Scientist: How does a binder hold on to a site made mostly of loops, where charged side chains, exposed backbone and small nonpolar patches lie side by side? That is the problem on this TonB-dependent outer membrane receptor from Alphaproteobacteria.

The target sequence is: MVSAALPAVAGGQSTVPSQTQQIVYDIPAESLAAALKAYAEASGVQVLYETALTDGQRSAAVKGKLAPDIALQMLLAGSGLISRHTDVDAVAILPAPRAETAAAMPQVPPDARFLGALQAGLLDTLCRSDETRPGAYHVGVQFWIAPDGVVQRSALLGSTGEPRRDAALAGALGTIAIRALPPPGMGQPVTLIITPRSPAEGDECGGR

The starting nanobody is: EVQLVESGGGLVQAGGSLRLSCVASGIITDDTRLAWYRQPPGNERDWVATIFGDQTRYADSVKGRFTVSRDNAKNTLYLQMNSLEPEDTATYYCWDGDRKIWGQGTLVTVSS

Modelled complex:
Amino acid sequence: MVSAALPAVAGGQSTVPSQTQQIVYDIPAESLAAALKAYAEASGVQVLYETALTDGQRSAAVKGKLAPDIALQMLLAGSGLISRHTDVDAVAILPAPRAETAAAMPQVPPDARFLGALQAGLLDTLCRSDETRPGAYHVGVQFWIAPDGVVQRSALLGSTGEPRRDAALAGALGTIAIRALPPPGMGQPVTLIITPRSPAEGDECGGR
Amino acid sequence: EVQLVESGGGLVQAGGSLRLSCVASGIITDDTRLAWYRQPPGNERDWVATIFGDQTRYADSVKGRFTVSRDNAKNTLYLQMNSLEPEDTATYYCWDGDRKIWGQGTLVTVSS
Repeated sequence: MVSAALPAVAGGQSTVPSQTQQIVYDIPAESLAAALKAYAEASGVQVLYETALTDGQRSAAVKGKLAPDIALQMLLAGSGLISRHTDVDAVAILPAPRAETAAAMPQVPPDARFLGALQAGLLDTLCRSDETRPGAYHVGVQFWIAPDGVVQRSALLGSTGEPRRDAALAGALGTIAIRALPPPGMGQPVTLIITPRSPAEGDECGGR
Repeated sequence: EVQLVESGGGLVQAGGSLRLSCVASGIITDDTRLAWYRQPPGNERDWVATIFGDQTRYADSVKGRFTVSRDNAKNTLYLQMNSLEPEDTATYYCWDGDRKIWGQGTLVTVSS
């Protein structure tokens, strides 16, 4: 046993990242889109997906103290969808690969690469202004994206609770630079759920 | 100010091949989002192909027949068009998606 007299106990306990930390969930069975929003708000994990993947889908109820990845896996059960991290606090929702193609696929599917680039471009843009900085609001956004990767149209799904912020977001969303091309056949729009990062993960804009 | 100049259009028989070039007066890099569009007579301008970094994308109507490429050292974007069909007849335009500028176009006519 070693104890240091200084505040510099460098070998002290480290905080487990939010992805492994258990959180209490109480998400009812509901439309999958609504359940993913509730999941994002409870977990602090951003969720990105082609909107049509959730059409006509309902989630199972998820109740209990669970790690975020486990809660999401339970939420997606029976949907034919999987999740893949695009960042420590962001996941893309994708069709489950066929067993034959899954064995041959690269580690990063093209749609996950694109959605990750979208999420990164969103953060780069939103972090440039105090009015749009993530960390204090929840909102869904949708993007219609040209084949050349340029955002053609965007929309807020509801309000952040502050009209000035809503207006600032609407203006900023159209200026996002995406450093990847959409995969062929990707449906439009794409939904992204913005939510405050878990306090354990630090500032969403810290590395920017 | 950057300008884009297309060349290589002309008359070609169905089944033939043609290579278009688009020369930029400014620097092109792997970070430049470049595309080909075409406008059939009397119709809207349609997307054909895009190149950005190591990624290429093609409209379904040209996939497998057309290949987009670039030579950054020459500031030039290319479109190799094979197995041409009369439906490919159009004015072809170069597009720089970052600078949001168009070339003046080059006419391709595919005869039966």

Colleague: Every structure and effect here is computed, and none comes from a binding measurement. Numbering runs sequentially along each chain, not by an antibody scheme.

In the starting model, the binder's Asp31 and Asp54 form salt bridges with target Arg179 and Arg113, respectively. CDR2 lies along the target loop from Arg179 to Pro184, while binder Arg33, Trp47, Thr50 and Trp95 meet a second loop at Pro147 and Asp148. Each variant is compared with the parent, meaning the best design so far.

Scientist: What does Asp31Arg + Asp54Tyr + Arg57Pro do to the binder's affinity for the target?

Colleague: It lowers predicted affinity sharply. No reliable bound arrangement emerges, so only the old contacts offer clues. Both salt-bridging aspartates are gone, as is CDR2's Arg57, which hydrogen-bonds to the backbone of target Leu181 and Pro182. Proline cannot donate such bonds, but any of these swaps could be responsible.

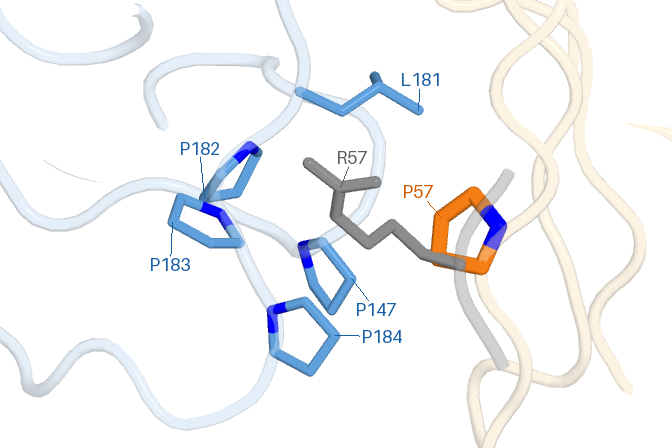
Arg57Pro near target Pro147 and Leu181 to Pro184, with the old side chain gray, the new one orange and target residues blue. Here and below, any dashes link polar atoms that lie close in one sampled model; only those that persist from model to model count as bonds in the text.

Scientist: Rate Arg57Tyr alone as positive, negative or null for affinity.

Colleague: Strongly negative, by prediction. Besides its backbone bonds, the arginine rests against target Leu181 and Pro184. With tyrosine, the model cannot place the binder with confidence, which suggests that in this parent a ring does not make up for arginine's contacts.

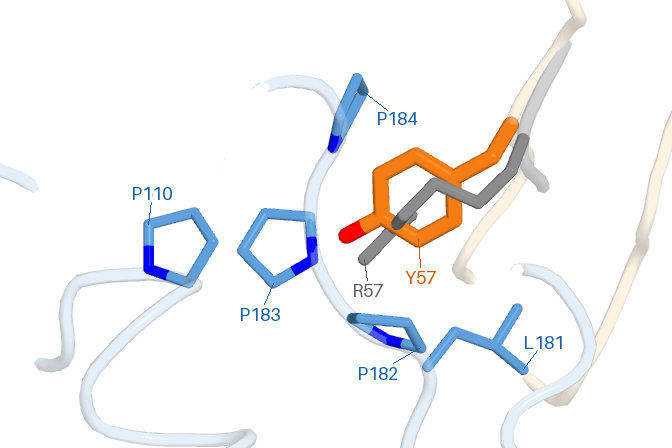
Arg57Tyr with target Pro110 and Leu181 to Pro184.

Scientist: Does Phe52Thr weaken or strengthen the grip?

Colleague: It weakens the modelled grip greatly. Phe52, in CDR2, lies across target Arg179, Ala180 and Leu181. Threonine is smaller and more polar, so it probably covers too little of that stretch, though the complex is too uncertain to show this.

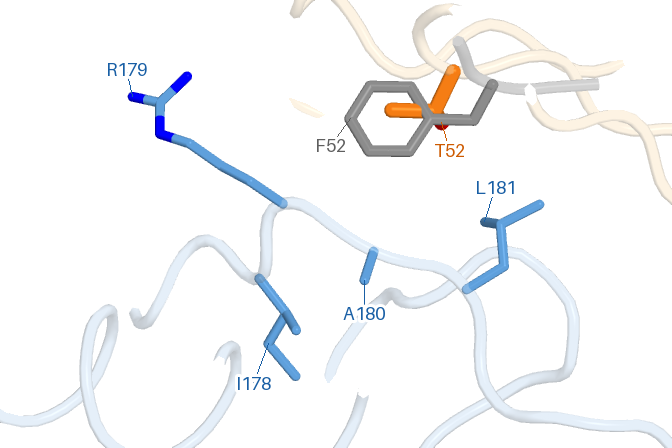
Phe52Thr beside target Ile178 to Leu181.

Scientist: What does Phe52Leu do to affinity?

Colleague: It raises predicted affinity, and this variant becomes the parent. Leucine covers the same target residues, while binder Arg33 stops packing against target Asp148. The contacts do not explain the gain. Leucine may simply fit more comfortably than a flat ring while keeping the position nonpolar.

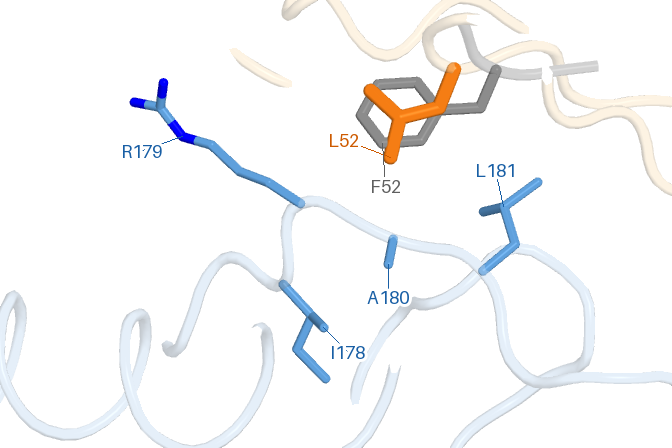
Phe52Leu beside target Ile178 to Leu181.

Scientist: How would you rate Leu52Asn?

Colleague: Very negative in the prediction. Leucine's packing along target Arg179 to Leu181 gives way to an unsettled complex. Asparagine is close to leucine in shape but ends in a polar amide, so nonpolar character seems to matter here beyond size.

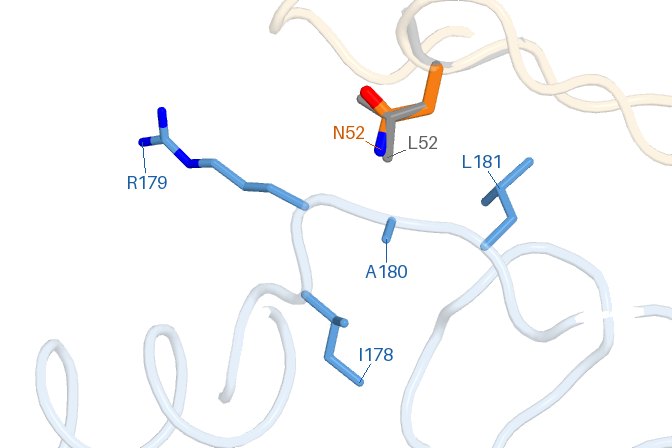
Leu52Asn, laid onto the parent's pose, with target Ile178 to Leu181.

Scientist: Does Arg57Tyr + Gly97Val loosen or tighten the hold?

Colleague: It is expected to loosen it severely. Arg57's bonds to the target backbone are removed again, and Gly97, in CDR3, has no stable target contact to lose. No dependable complex results, so valine does not rescue the tyrosine in this parent.

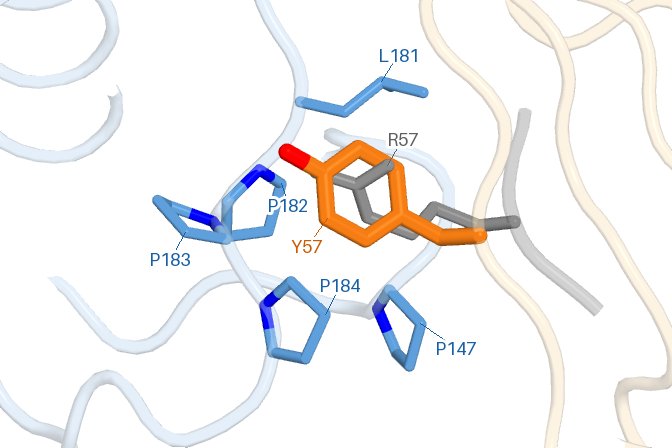
Arg57Tyr with target Pro147 and Leu181 to Pro184.

Scientist: What happens to affinity with Asp31Lys + Leu52Met + Thr56Asn?

Colleague: Predicted affinity falls. In CDR1, Lys31 only grazes target Arg179, replacing a salt bridge with a like charge. Met52 keeps leucine's partners, and position 56 in CDR2 still just brushes target Leu181. Binder Arg33 also loses its bonds to the backbone of target Asp148 and Ile178. The lost polar contacts are plausible causes, but no swap is isolated.

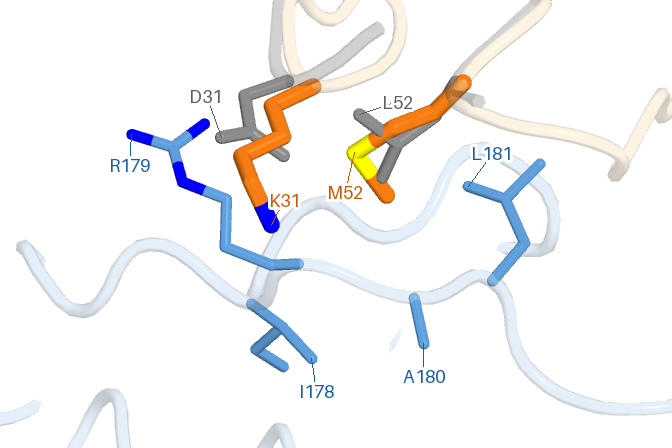
Leu52Met and Asp31Lys with target Ile178 to Leu181.

Scientist: Is Leu52Tyr + Thr56Val positive, negative or null?

Colleague: Negative, as computed. Tyr52 still lies on target Arg179 to Leu181, Val56 remains marginal, and binder Trp95 makes a hydrogen bond to target Asp148 that the parent lacks. These contacts leave the decline unexplained, although it fits the earlier preference for leucine over an aromatic ring.

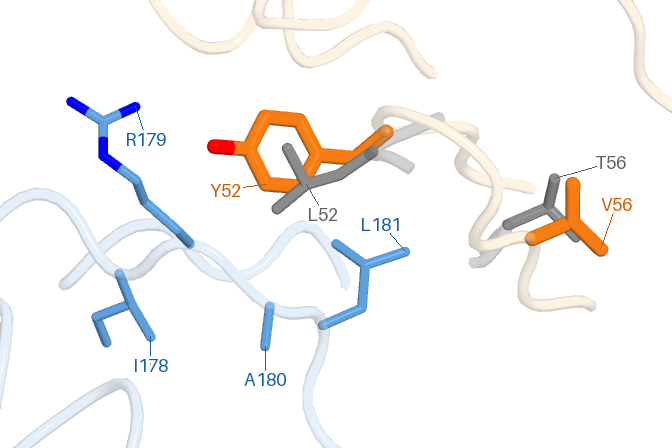
Leu52Tyr + Thr56Val with target Ile178 to Leu181.

Scientist: Does Arg33Leu + Gln55Ile + Thr56Trp weaken or strengthen binding?

Colleague: It weakens predicted binding greatly, leaving no trustworthy placement. In the parent, CDR1's Arg33 bonds to the backbone of target Asp148 and Ile178, and CDR2's Gln55 to that of Leu181. Hydrocarbon side chains cannot form hydrogen bonds, and tryptophan adds bulk at a marginal position. Any of these could contribute.

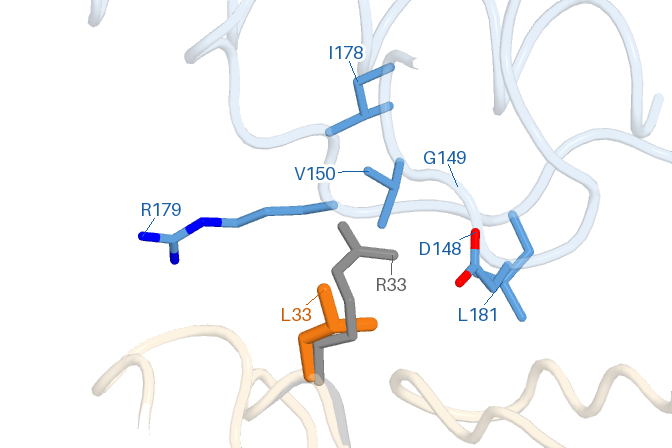
Arg33Leu, laid onto the parent's pose, with target Asp148 to Val150, Ile178, Arg179 and Leu181.

Scientist: What does Arg33Ile + Leu52Phe + Gly53Asp do to affinity?

Colleague: It lowers computed affinity by a lot, and the new contacts cannot be read. The variant removes Arg33, restores the less favored phenylalanine, and puts a charge at a CDR2 glycine with no consistent target contact. Their shares cannot be separated.

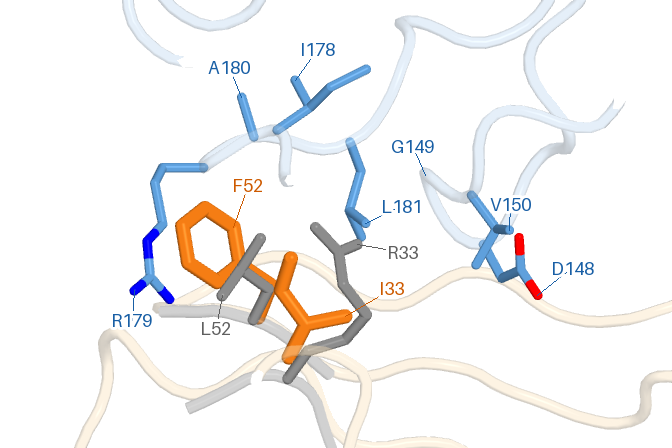
Leu52Phe and Arg33Ile with target Asp148 to Val150 and Ile178 to Leu181.

Scientist: Rate Asp31Leu + Leu52Val + Arg57His.

Colleague: Strongly negative in the model. Leu31 gives up the salt bridge and hardly reaches target Arg179, while Val52 keeps the same neighbors. His57 bonds to the backbone of target Pro147 and Pro182, but lacks arginine's bond to Leu181 and its reach to Pro184. Binder Arg33 also lets go of target Ile178 and bonds to Gly149, and binder Thr50 leaves target Asp148. A variant can keep much of its footprint and still fare far worse.

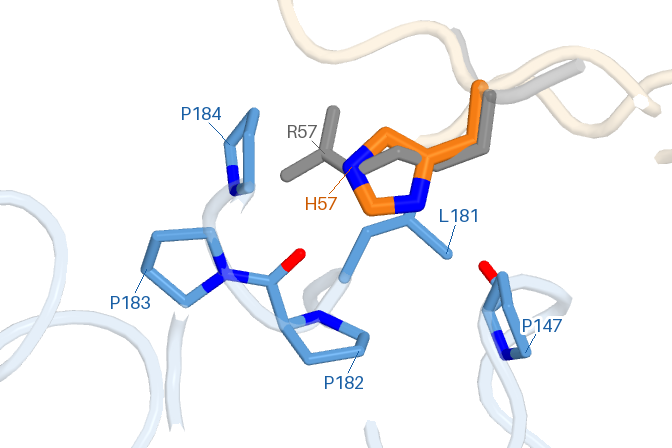
Arg57His with target Pro147 and Leu181 to Pro184.

Scientist: Is the grip weaker or stronger with Thr50Lys + Thr56Met?

Colleague: Much weaker, by prediction, with no settled binding position. Thr50, in CDR2, sits against target Asp148 and Leu181, between the two loops. Lysine might seem a good partner for the aspartate, but it may be too long for that space. The methionine's effect is unknown.

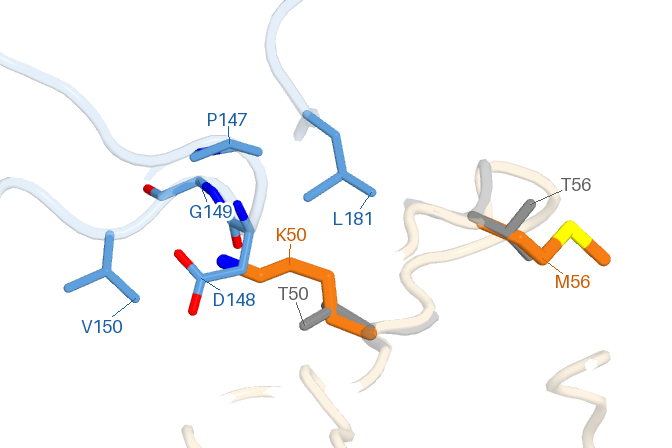
Thr50Lys + Thr56Met, laid onto the parent's pose, with target Pro147 to Val150 and Leu181.

Scientist: What does Thr50Ser + Gly53Arg do to affinity?

Colleague: It raises predicted affinity, and both swaps join Leu52 in the parent. Ser50 keeps threonine's packing and adds a hydrogen bond to the backbone of target Pro147. Arg53 lies against target Arg179, where glycine offers no steady contact. Despite their like charges, arginines can pack through their carbon chains or flat ends.

Binder Trp95 gains its bond to target Asp148, while binder Arg33 trades its backbone bonds for contact with target Val150. Neither swap can take the credit alone.

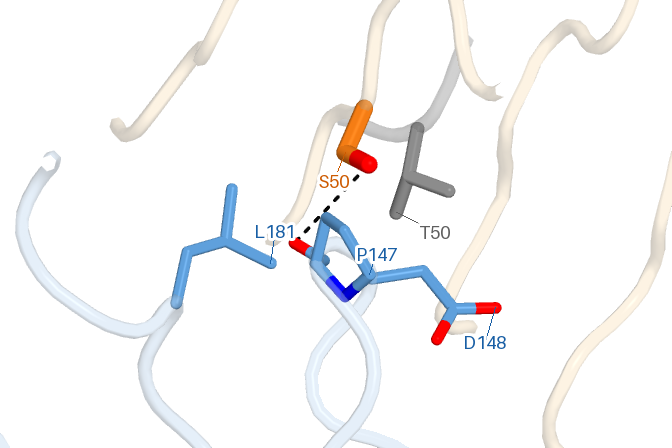
Thr50Ser with target Pro147, Asp148 and Leu181.

Scientist: Rate Thr56Ile + Arg57Tyr + Gly97Val as positive, negative or null.

Colleague: Positive, as predicted, and all three are carried forward. Tyr57 gives up arginine's backbone bonds but lies along target Leu181, Pro182, Pro183 and Pro184, and aromatic rings generally pair well with prolines. Val97 presses against target Asp148 and Val150, which the glycine only skims. Ile56 has no persistent target contact.

Binder Tyr37 gains a hydrogen bond to target Asp148, and binder Arg53 gains one to the backbone of target Arg179. Packing is lost between binder Arg33 and target Val150, and between binder Ser50 and target Asp148.

Arg57Tyr + Gly97Val fares badly in the earlier setting, so its value apparently depends on Ser50, Arg53, Ile56 or some combination of them.

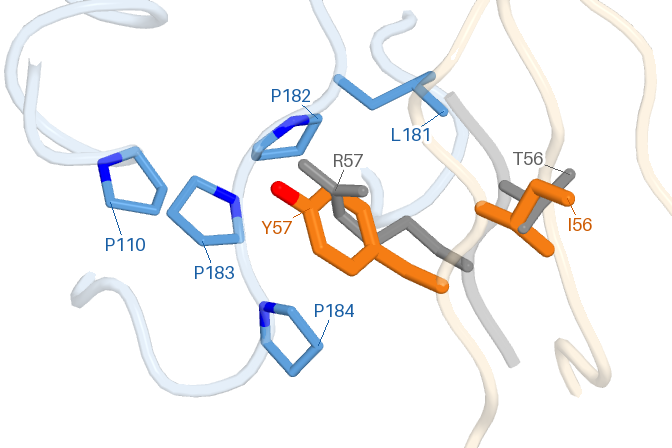
Arg57Tyr and Thr56Ile with target Pro110 and Leu181 to Pro184.

Scientist: Does Ser50Asn + Leu52Ile weaken or strengthen the hold?

Colleague: It weakens the expected hold drastically, and no credible complex remains. Both parent residues touch target Leu181. Asparagine is larger than serine, and isoleucine branches closer to the backbone than leucine, so crowding there is one possible reason.

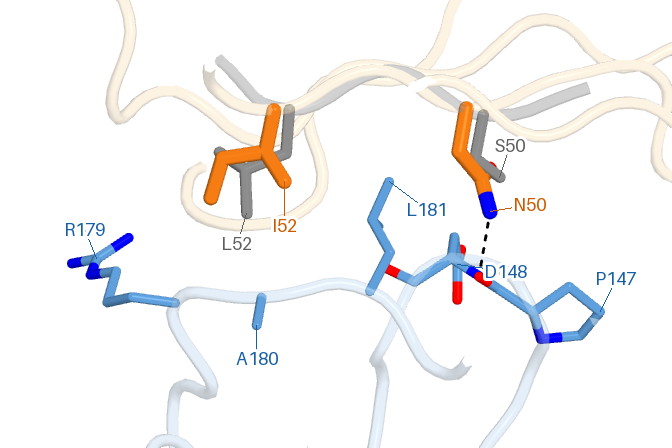
Ser50Asn + Leu52Ile with target Pro147, Asp148 and Arg179 to Leu181.

Scientist: What does Ser50Lys + Tyr57Ser do to affinity?

Colleague: Predicted affinity drops steeply, and the binder's position becomes uncertain. Serine is probably too short to replace the ring along target Leu181 to Pro184. Lysine at 50 again accompanies a large loss, though again alongside another swap.

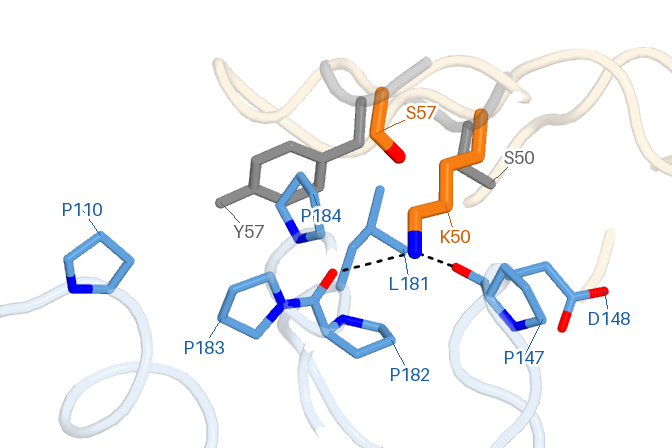
Ser50Lys + Tyr57Ser with target Pro110, Pro147, Asp148 and Leu181 to Pro184.

Scientist: How does Arg33Phe + Ile51Ser rate?

Colleague: Heavily negative in the prediction. In this parent, Arg33 ties the two target loops together through the backbone of Gly149 and Ile178. Phenylalanine contacts target Asp148, Gly149 and Leu181 but makes neither bond. Position 51 scarcely meets the target either way, and binder Gln55 loses contact with target Ala180. The missing bonds may explain the loss, though Ser51 could also disturb the nanobody's own packing.

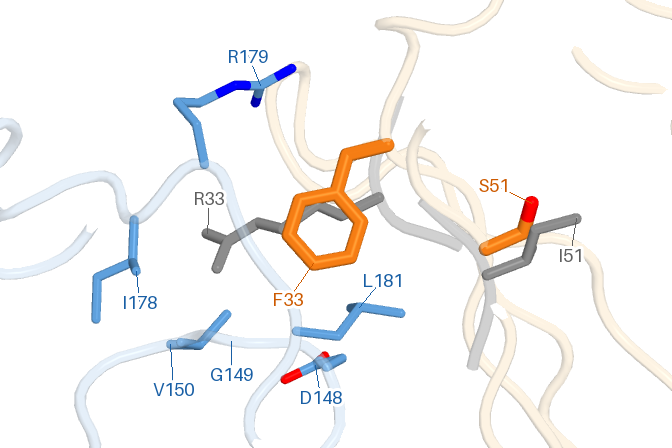
Arg33Phe + Ile51Ser with target Asp148 to Val150, Ile178, Arg179 and Leu181.

Scientist: Which design comes out best overall?

Colleague: The one carrying Thr50Ser + Phe52Leu + Gly53Arg + Thr56Ile + Arg57Tyr + Gly97Val. It is predicted to be far better than the start, with moderate confidence in its interface.

Its sequence is: EVQLVESGGGLVQAGGSLRLSCVASGIITDDTRLAWYRQPPGNERDWVASILRDQIYYADSVKGRFTVSRDNAKNTLYLQMNSLEPEDTATYYCWDVDRKIWGQGTLVTVSS

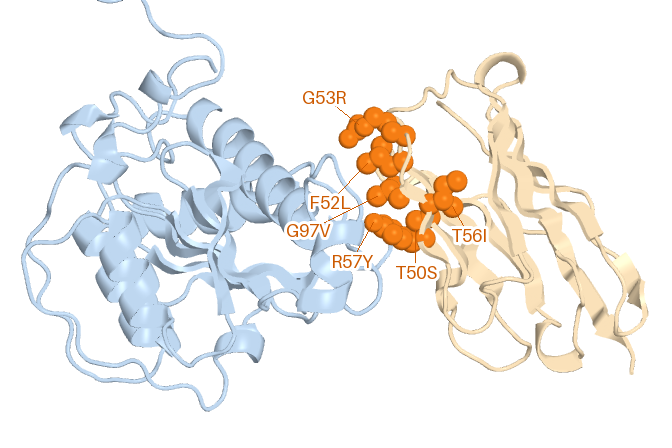
The whole final complex, with the target pale blue, the binder pale orange and side chains that differ from the start as orange spheres.

Scientist: So what does this target want from a binder?

Colleague: The predictions favor nonpolar cover along target Arg179 to Pro184, flanked by hydrogen bonds. Leucine is the best supported choice at binder position 52. Position 57 suits an arginine that bonds to backbone or, in the final setting, a tyrosine along the prolines. Arg33, Arg53 and Gln55 engage exposed target backbone, and Asp54 pairs with target Arg113.

At the other loop, the favored design offers target Asp148 hydrogen bonds from Tyr37 and Trp95, with Val97 beside it and Trp47 against target Pro147. Binder position 50 seems best kept small.

The predictions disfavor threonine or asparagine at 52. Less certainly, because the swaps come in groups, they also disfavor larger side chains at 50, nonpolar replacements for Arg33 and the loss of Asp31 while it forms its salt bridge. They also favor judging each swap in its setting, since the same tyrosine at 57 appears in large losses and in the best design.